Student: An arginine juts from a helix of our target, beside a hydrophobic patch, and the starting nanobody meets it with both an aspartate and an aromatic ring. The target is a DNA-binding MarR family transcriptional regulator from Luteimicrobium subarcticum.

Target sequence: MQDAVERTDVSSAPPVASAVAAARLARTVHRVDTLLDDRFRMVTHGGLTRRHWQLLTVLVDGVSDAETTTGVLRGYEPELADLVRRGWVVEDAGLRVTVEGSARYQEAIDEVVASREAAVDGIGADELAVAVDVLRRIAANLEK

Starting nanobody: EVQLVESGGGLVQAGGSLRLSCVASGIIFVLHAFAWYRQPPGNERDWVATIDNFSSVYADSVKGRFTVSRDNAKNTLYLQMNSLEPEDTATYYCWDDDSEIWGQGTLVTVSS

Predicted complex (target, then binder):
Amino acid sequence: MQDAVERTDVSSAPPVASAVAAARLARTVHRVDTLLDDRFRMVTHGGLTRRHWQLLTVLVDGVSDAETTTGVLRGYEPELADLVRRGWVVEDAGLRVTVEGSARYQEAIDEVVASREAAVDGIGADELAVAVDVLRRIAANLEK
Amino acid sequence: EVQLVESGGGLVQAGGSLRLSCVASGIIFVLHAFAWYRQPPGNERDWVATIDNFSSVYADSVKGRFTVSRDNAKNTLYLQMNSLEPEDTATYYCWDDDSEIWGQGTLVTVSS
């Protein structure tokens, strides 16, 4: 009785109930993150990771300055070497994406879009926005 | 320092159009996802649209009327708002999903 009335006026939950909900959330978030990452690698067919993708995106963009490009590359040496080995990137008076690299990048975009549409089938955009907002707020609490 | 600066707000008649801009600095723009939010007078901040390198997603209330886009060369995010209605009156904010920084907002007033 007393707890129910105070909950309508004060936004707080019993510590045990909140801790259980937080633990269930953490496992679910981890599982979704893992599944999304695995699917990204599968749909790109060549084992392209998010780091390969980031590197290709900066190089394909073509408008990033040399300092920005160098900063990204400094942590991505294995990915760059792999893209060069695949023939998707060449060092020719600087780094550039080859015709094949560009085509494979575009294929990856199309497959990721299709994969994301499948992943959220039956889930509204507004529902997803609420979910993201809740996760953002939880992250802010943890950073306190 | 990451900064987002919105512009393009103003007074517009119902049925009209307006384009908002958000200029970003201090980030590797091409690698970030961005969103637009709006806060109607006396209300909470509502999600409007999100854009990343793959796709754009819209709230149901603006779908078909609003378009989010980006210009990587200018580090600028855009919101094109068409067929505006008085209910679209709000302060519009851009949000950088990766750095978790808000802009200062730009006021849009739609008169009947």
């Amino acid at each position: 009785m007393q707890d129910a009335v105070e909950r309508t006026d004060v936004s707080s939950a019993p510590p045990v109930a909140s801790a259980v909900a937080a633990a269930r959330l953490a496992r679910t978030v981890h599982r979704v993150d893992t599944l999304l990452d695995d699917r990204f690698r599968m749909v790109t067919h060549g084992g392209l990771t998010r780091r390969h993708w980031q590197l290709l995106t900066v190089l394909v963009d073509g408008v990033s300055d040399a300092e920005t490009t160098t900063g990204v590359l400094r942590g991505y040496e294995p990915e760059l070497a792999d893209l060069v080995r695949r023939g998707w990137v060449v060092e020719d008076a600087g780094l550039r994406v080859t015709v094949e690299g560009s085509a494979r990048y575009q294929e990856a975009i199309d497959e990721v879009v299709a994969s994301r549409e499948a992943a959220v089938d039956g889930i509204g955009a507004d529902e997803l926005a609420v979910a993201v907002d809740v996760l953002r707020r939880i992250a802010a609490n943890l950073e306190k | 320092e990451v900064q987002l600066v919105e512009s393009g707000g103003g007074l517009v008649q119902a049925g009209g159009s307006l384009r908002l801009s958000c200029v970003a600095s201090g980030i590797i723009f091409v690698l970030h996802a961005f969103a637009w939010y709006r806060q109607p007078p006396g209300n909470e901040r509502d999600w409007v649209a999100t854009i990343d390198n793959f796709s754009s997603v819209y709230a149901d209330s603006v779908k078909g009327r609003f378009t989010v886009s980006r210009d990587n060369a200018k580090n600028t995010l855009y919101l094109q708002m068409n067929s505006l209605e008085p209910e679209d009156t709000a302060t519009y904010y851009c949000w950088d999903d990766d750095s978790e920084i808000w802009g200062q907002g730009t006021l849009v007033t739609v008169s009947s």

How do they fit together?

Tutor: That arginine is target R116, met by binder D52 and F54 in CDR2, numbering sequentially along each chain rather than by an antibody scheme. CDR1 lies against target T57, V58 and their neighbours, CDR3 meets target R136, and the framework adds contacts of its own. Nothing here is measured in a lab: the structures are computed, and each effect is a prediction model's judgement of the interface.

Student: Binder L31 rests against target Q54, T57 and V58, and D52 forms a salt bridge with R116. What do L31Y and D52Y do together?

Tutor: Predicted binding is far weaker, so the start remains our reference, the best design so far. The model cannot place this variant reliably. The lost charge pair or crowding at position 31 could be responsible.

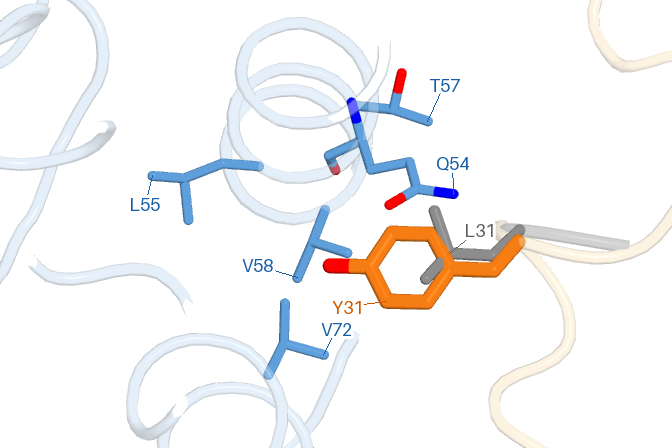
L31Y laid onto the earlier pose, with the old side chain gray, the new one orange, and target Q54, L55, T57, V58 and V72 blue. Dashes in these pictures mark polar contacts in a single prediction; the text goes by what most predictions agree on, which may be fewer bonds.

Student: Binder I28 touches target T68 and V72, while W95 lies against target R136. What about I28R with W95Q?

Tutor: The pair is predicted to be severely damaging, and no dependable pose emerges. Both changes replace hydrophobic surface with polar groups, which may explain it.

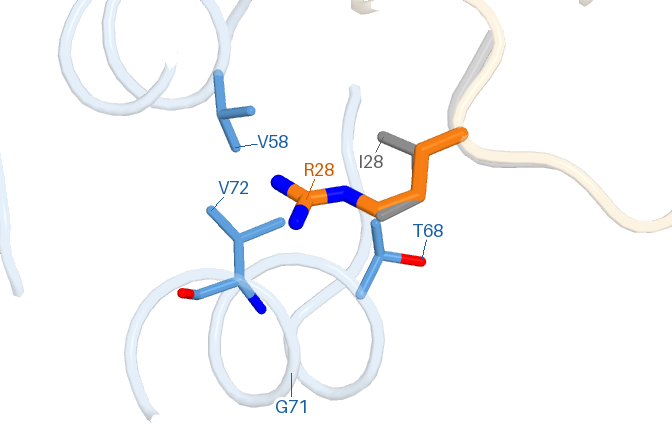
I28R laid onto the earlier pose, near target V58, T68, G71 and V72.

Student: Binder S55 has no steady contact. Suppose S55Q comes with W95F, at the ring beside R136?

Tutor: Predicted binding is stronger, and this variant becomes the reference. Q55 reaches target V113 and hydrogen-bonds to R116, while F95 still lies against R136. Glutamine plausibly spans a gap that serine cannot, though neither change is tested alone.

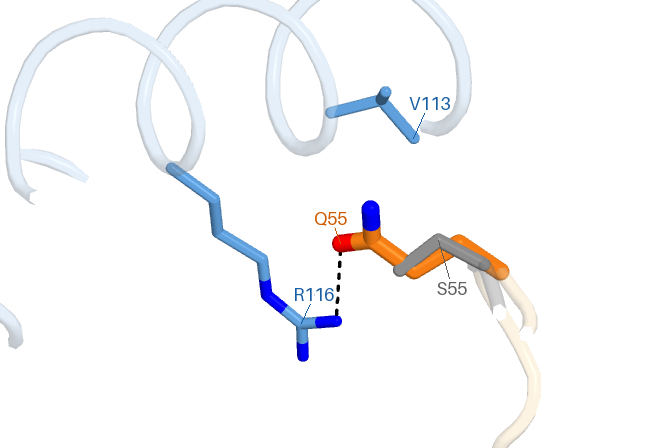
S55Q with target V113 and R116.

Student: Binder N53 only grazes target W53, T57 and I109. How does N53R fare?

Tutor: It is predicted to be neutral and is not kept. R53 touches and hydrogen-bonds to T57, but binder F54 loses target W53, amid other small rearrangements. The gains and losses may cancel.

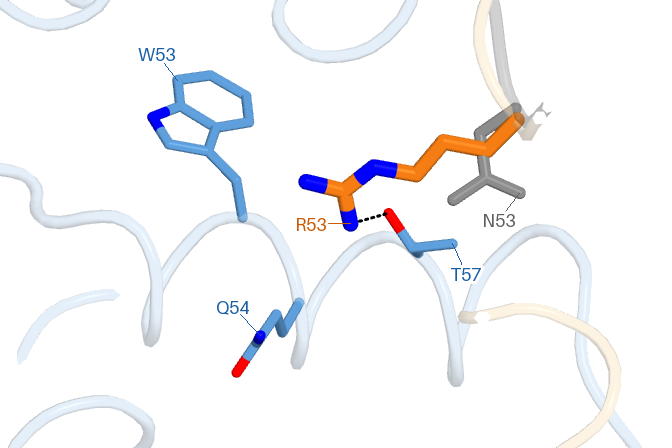
N53R with target W53, Q54 and T57.

Student: Binder L31 sits on target Q54, T57 and V58, and Q55 reaches V113 and R116. What happens with L31S and Q55N?

Tutor: By the model, this variant is much less likely to bind. Its placement is uncertain, but both side chains are shorter and probably fall short of their former partners.

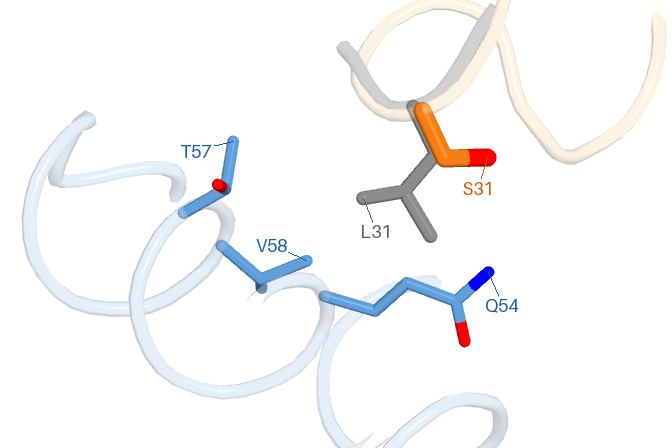
L31S laid onto the earlier pose, beside target Q54, T57 and V58.

Student: In the reference, binder I28 touches target V72. What if I28L accompanies L31Q, at that same leucine?

Tutor: The changes are predicted to destabilize the complex. L28 has no steady contact, and Q31 keeps target Q54 and hydrogen-bonds to target Y76 but leaves T57 and V58. The pose shifts, and binder W47 loses target A125 and A129. A new hydrogen bond seems poor compensation for the lost packing.

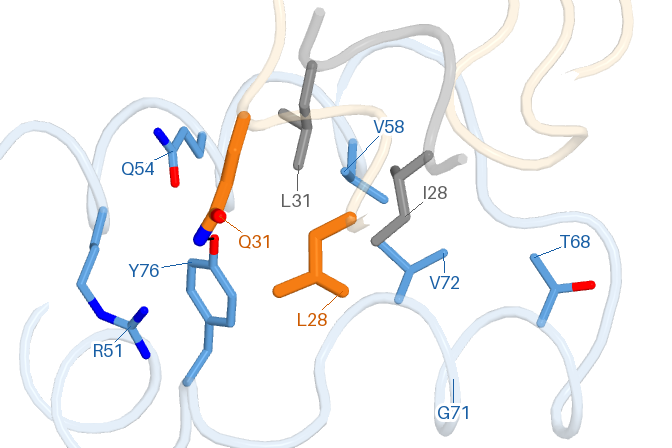
L31Q and I28L with target residues including Q54, V58, V72 and Y76.

Student: And D52P alone, at the aspartate that pairs with target R116?

Tutor: It is predicted to be strongly deleterious, with no trustworthy pose. This single change shows that the model depends on D52. The salt bridge is the likely reason, although proline may also distort the loop.

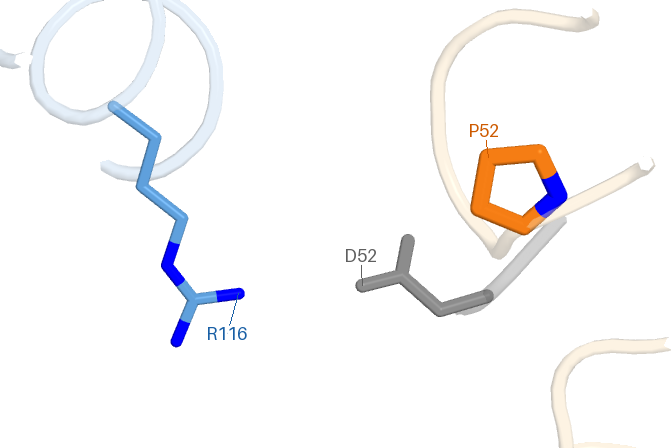
D52P with target R116.

Student: Binder I28 contacts target V72, and F95 contacts R136. How about I28L with F95W?

Tutor: Predicted binding is weaker. L28 keeps V72, but W95 only brushes R136. Binder Y37 also loses its hydrogen bond to R136, and W47 leaves target A125 and A129. The larger ring may fit less well, but I28L appears in both variants so far that show this W47 loss, so it could share the blame.

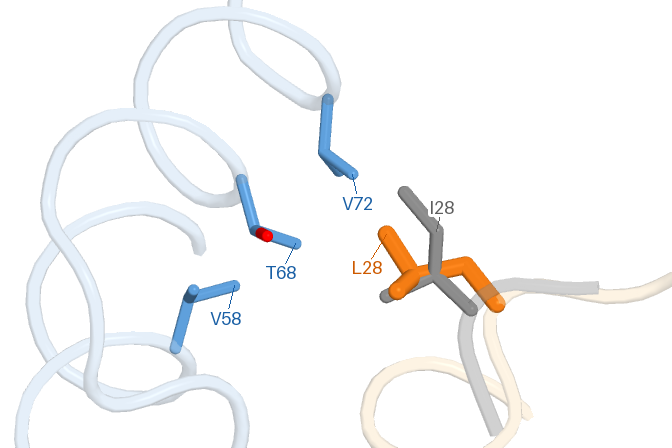
I28L with target V58, T68 and V72.

Student: Binder N53 skims target W53, T57 and I109, and A59 skims target D126. What comes of N53Y with A59H?

Tutor: Together they are predicted to be damaging. Y53 rests on T57, while H59 finds no steady partner. Binder W47 again loses its contacts, and the backbone hydrogen bond between binder D60 and D126 disappears. The added bulk may lift the framework off that helix.

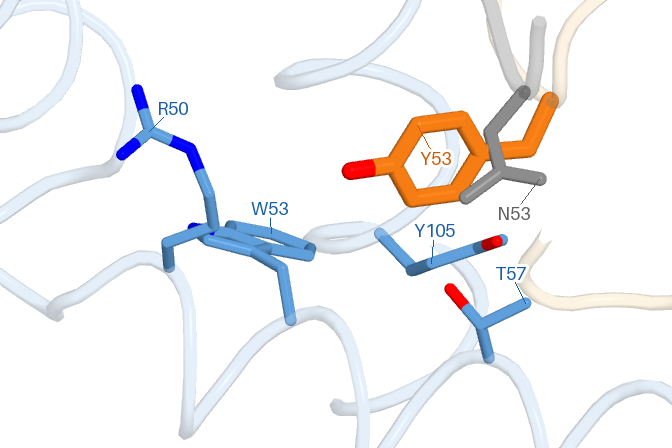
N53Y with target R50, W53, T57 and Y105.

Student: What does I28V do by itself, where isoleucine touches target V72?

Tutor: It is predicted to be tolerated, with no clear gain, so the reference stands. V28 touches both T68 and V72, while binder D60 loses its hold on D126. A smaller branched hydrophobe apparently suffices here.

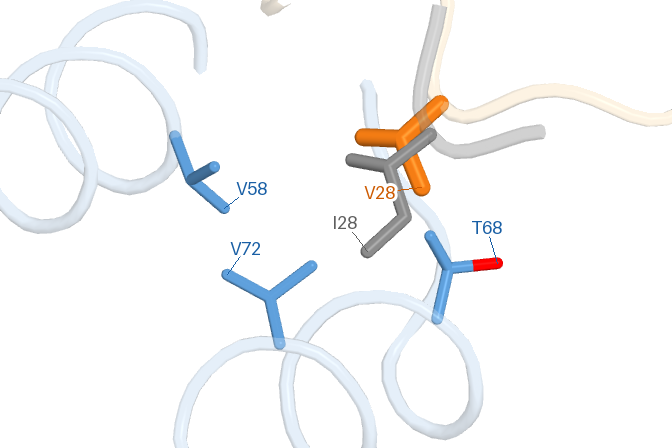
I28V with target V58, T68 and V72.

Student: Binder V30 nestles against target T57, V58 and D61, and Q55 meets V113 and R116. What about V30A with Q55E?

Tutor: Predicted binding is far weaker, and the model settles on no reliable arrangement. Glutamate might seem suited to R116, but target E117 is next door and could repel it. Alanine also offers less packing surface, so either change could be at fault.

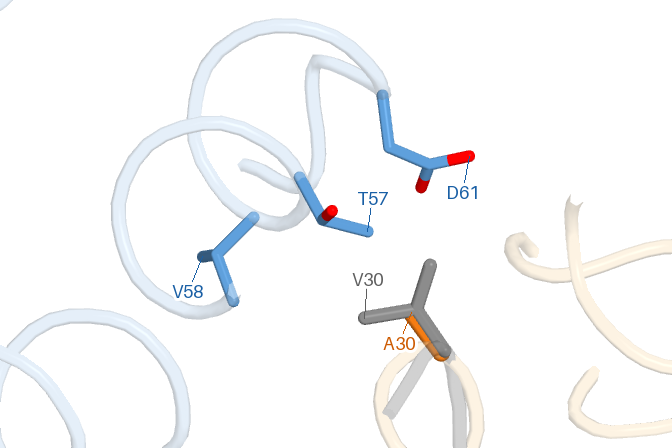
V30A laid onto the earlier pose, beside target T57, V58 and D61.

Student: Binder F54 lies among target W53, I109, V112 and R116. Suppose F54M is paired with V30Y, at the valine we just discussed?

Tutor: That is predicted to destabilize the complex greatly, leaving no pose to trust. Tyrosine may be too large for the valine's place, and flexible methionine lacks a flat face to lay against the helix.

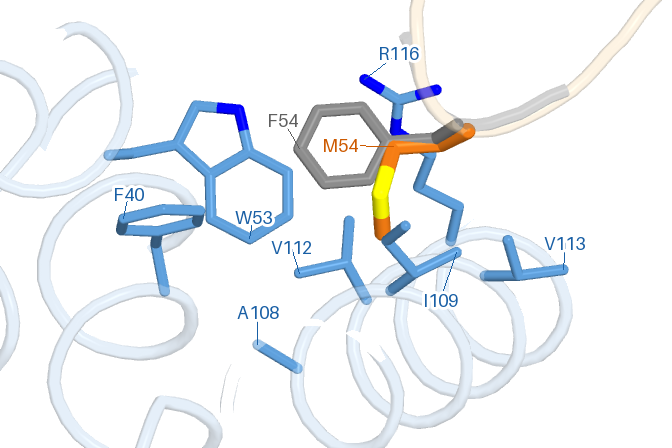
F54M laid onto the earlier pose, among target residues including W53, I109, V112 and R116.

Student: What about F54W in that same patch, together with A59G, where alanine lightly touches target D126?

Tutor: This pair is predicted to be advantageous and becomes the reference. W54 keeps I109, V112 and R116 but not target W53. G59 still grazes D126, which binder W47 now touches too, and binder E100 no longer sits close to the like-charged target E143. The broader ring or a slight settling of the framework could explain the gain.

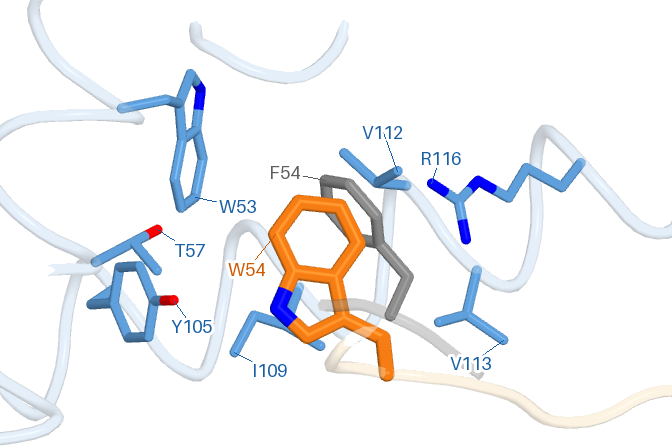
F54W with target residues including W53, I109, V112 and R116.

Student: With binder G59 making only that glancing contact with D126, what does G59R do?

Tutor: The variant is more likely to bind, by the model, and is carried forward as the reference. R59 itself hardly touches D126, and W47 loses that contact, so the contacts do not explain the gain. One possibility is that a positive charge eases the repulsion between binder D60 and target D126.

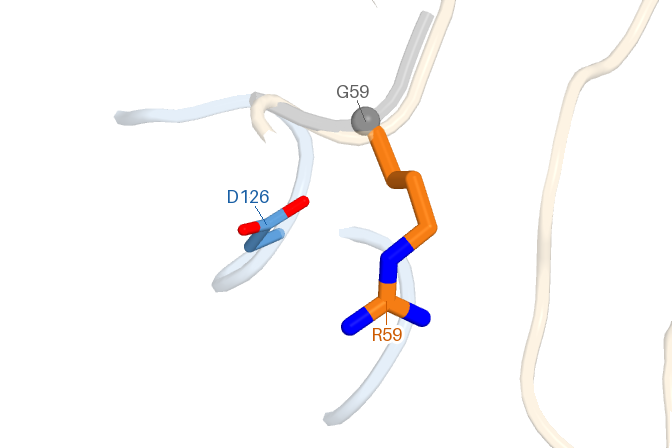
G59R with target D126.

Student: Binder Y58 brushes target A125, and F95 lies against R136. How do Y58Q and F95Y fare?

Tutor: Predicted binding is about the same, and neither is kept. Q58 still brushes A125, and Y95 still meets R136. Position 58 seems peripheral, and tyrosine preserves the ring at 95.

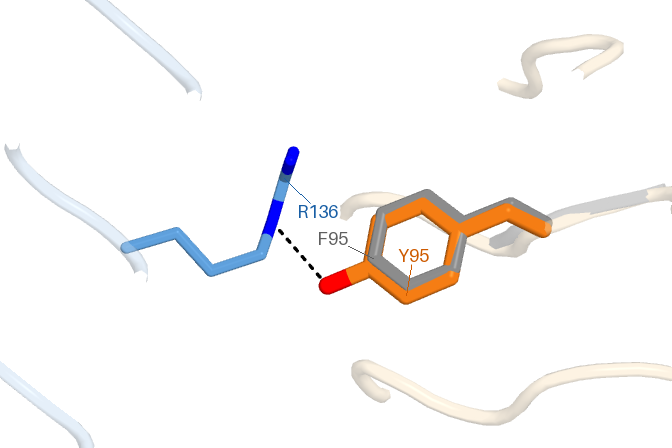
F95Y with target R136.

Student: Binder D97 forms a salt bridge with target R136. What happens with D97R?

Tutor: The change is predicted to be highly deleterious, and the binder has no dependable placement. Reversing the charge probably turns attraction to R136 into repulsion.

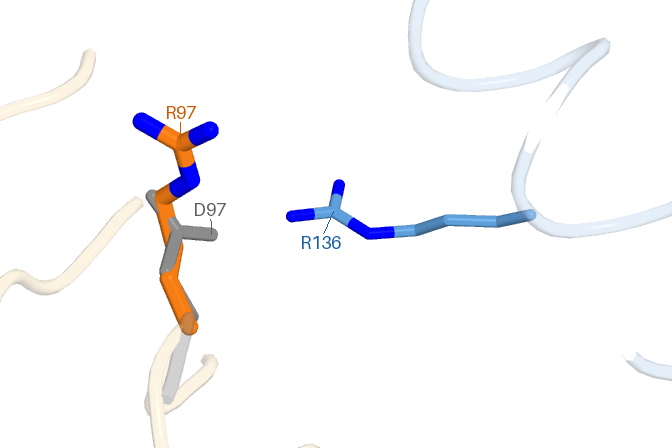
D97R laid onto the earlier pose, beside target R136.

Student: In the reference, binder V30 touches target V58 and D61, and W54 touches I109 and R116. What about V30H with W54F?

Tutor: The model makes this variant less likely to bind. H30 keeps V58 but trades D61 for target V63, which binder A73 loses. F54 contacts I109, V112 and R116. Histidine may displace its neighbour, or the smaller ring may cover the patch less well; the pair cannot separate these.

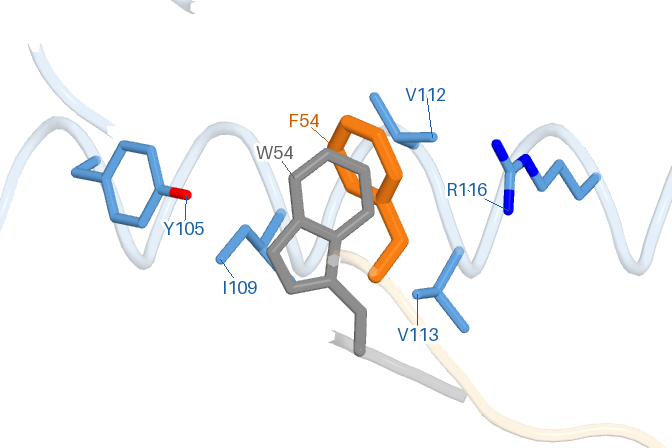
W54F with target Y105, I109, V112, V113 and R116.

Student: And V30T with R59Y, where the valine meets target V58 and D61 and the arginine grazes D126?

Tutor: Predicted binding is far weaker. T30 touches T57, V58 and D61, and Y59 rests on D126, but binder D60 loses its backbone hydrogen bond there. Binder W54 also leaves R116 and gains target F40. Closer local contact may come at the cost of anchors elsewhere, and the lost positive charge could matter too.

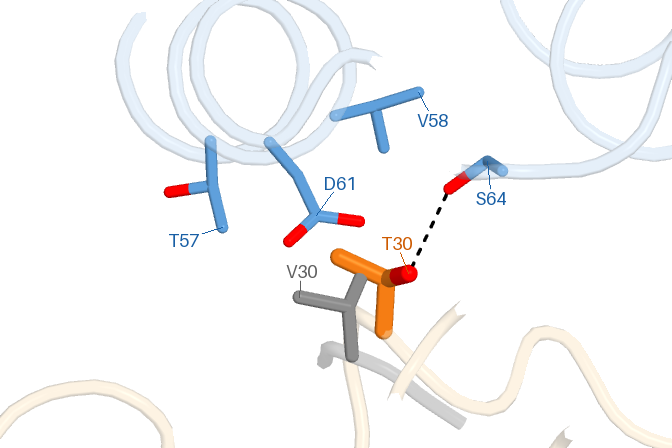
V30T with target T57, V58, D61 and S64.

Student: Which design comes out best overall?

Tutor: The one carrying F54W, S55Q, A59R and W95F relative to the start, with position 59 passing through glycine. Its predicted binding is far stronger than the start's, and its interface is modelled with confidence.

Final nanobody: EVQLVESGGGLVQAGGSLRLSCVASGIIFVLHAFAWYRQPPGNERDWVATIDNWQSVYRDSVKGRFTVSRDNAKNTLYLQMNSLEPEDTATYYCFDDDSEIWGQGTLVTVSS

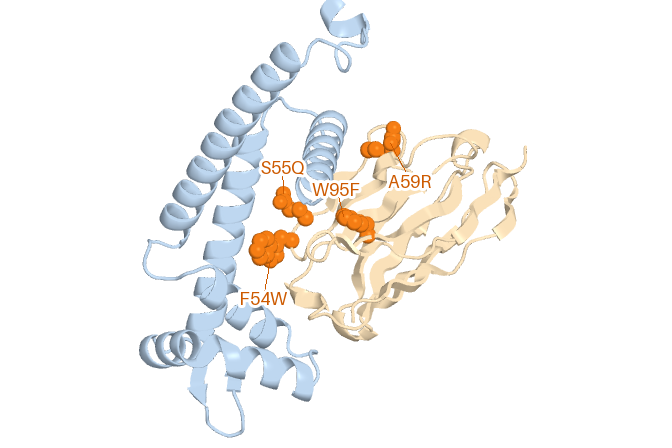
The whole final complex, with the target pale blue, the binder pale orange and the side chains that differ from the start as orange spheres.

Student: So what does this target want from a binder?

Tutor: The predictions favor giving each of two target arginines an acid, a ring and a hydrogen-bonding partner. Target R116 gets binder D52, W54 and Q55, which between them also reach target I109, V113 and E117. Target R136 gets binder D97, F95 and Y37, with tyrosine apparently acceptable at 95. The two aspartates have the clearest support, from single changes.

In CDR1, the predictions favor compact hydrophobes: isoleucine or valine at 28, valine at 30 and leucine at 31, though the last two rest on paired changes. Near target D126 they favor arginine at binder 59, with W47 and D60 staying against that helix.

They argue against removing either aspartate, against polar, smaller or bulkier residues at 30 and 31, and against new local contacts that cost the framework its grip.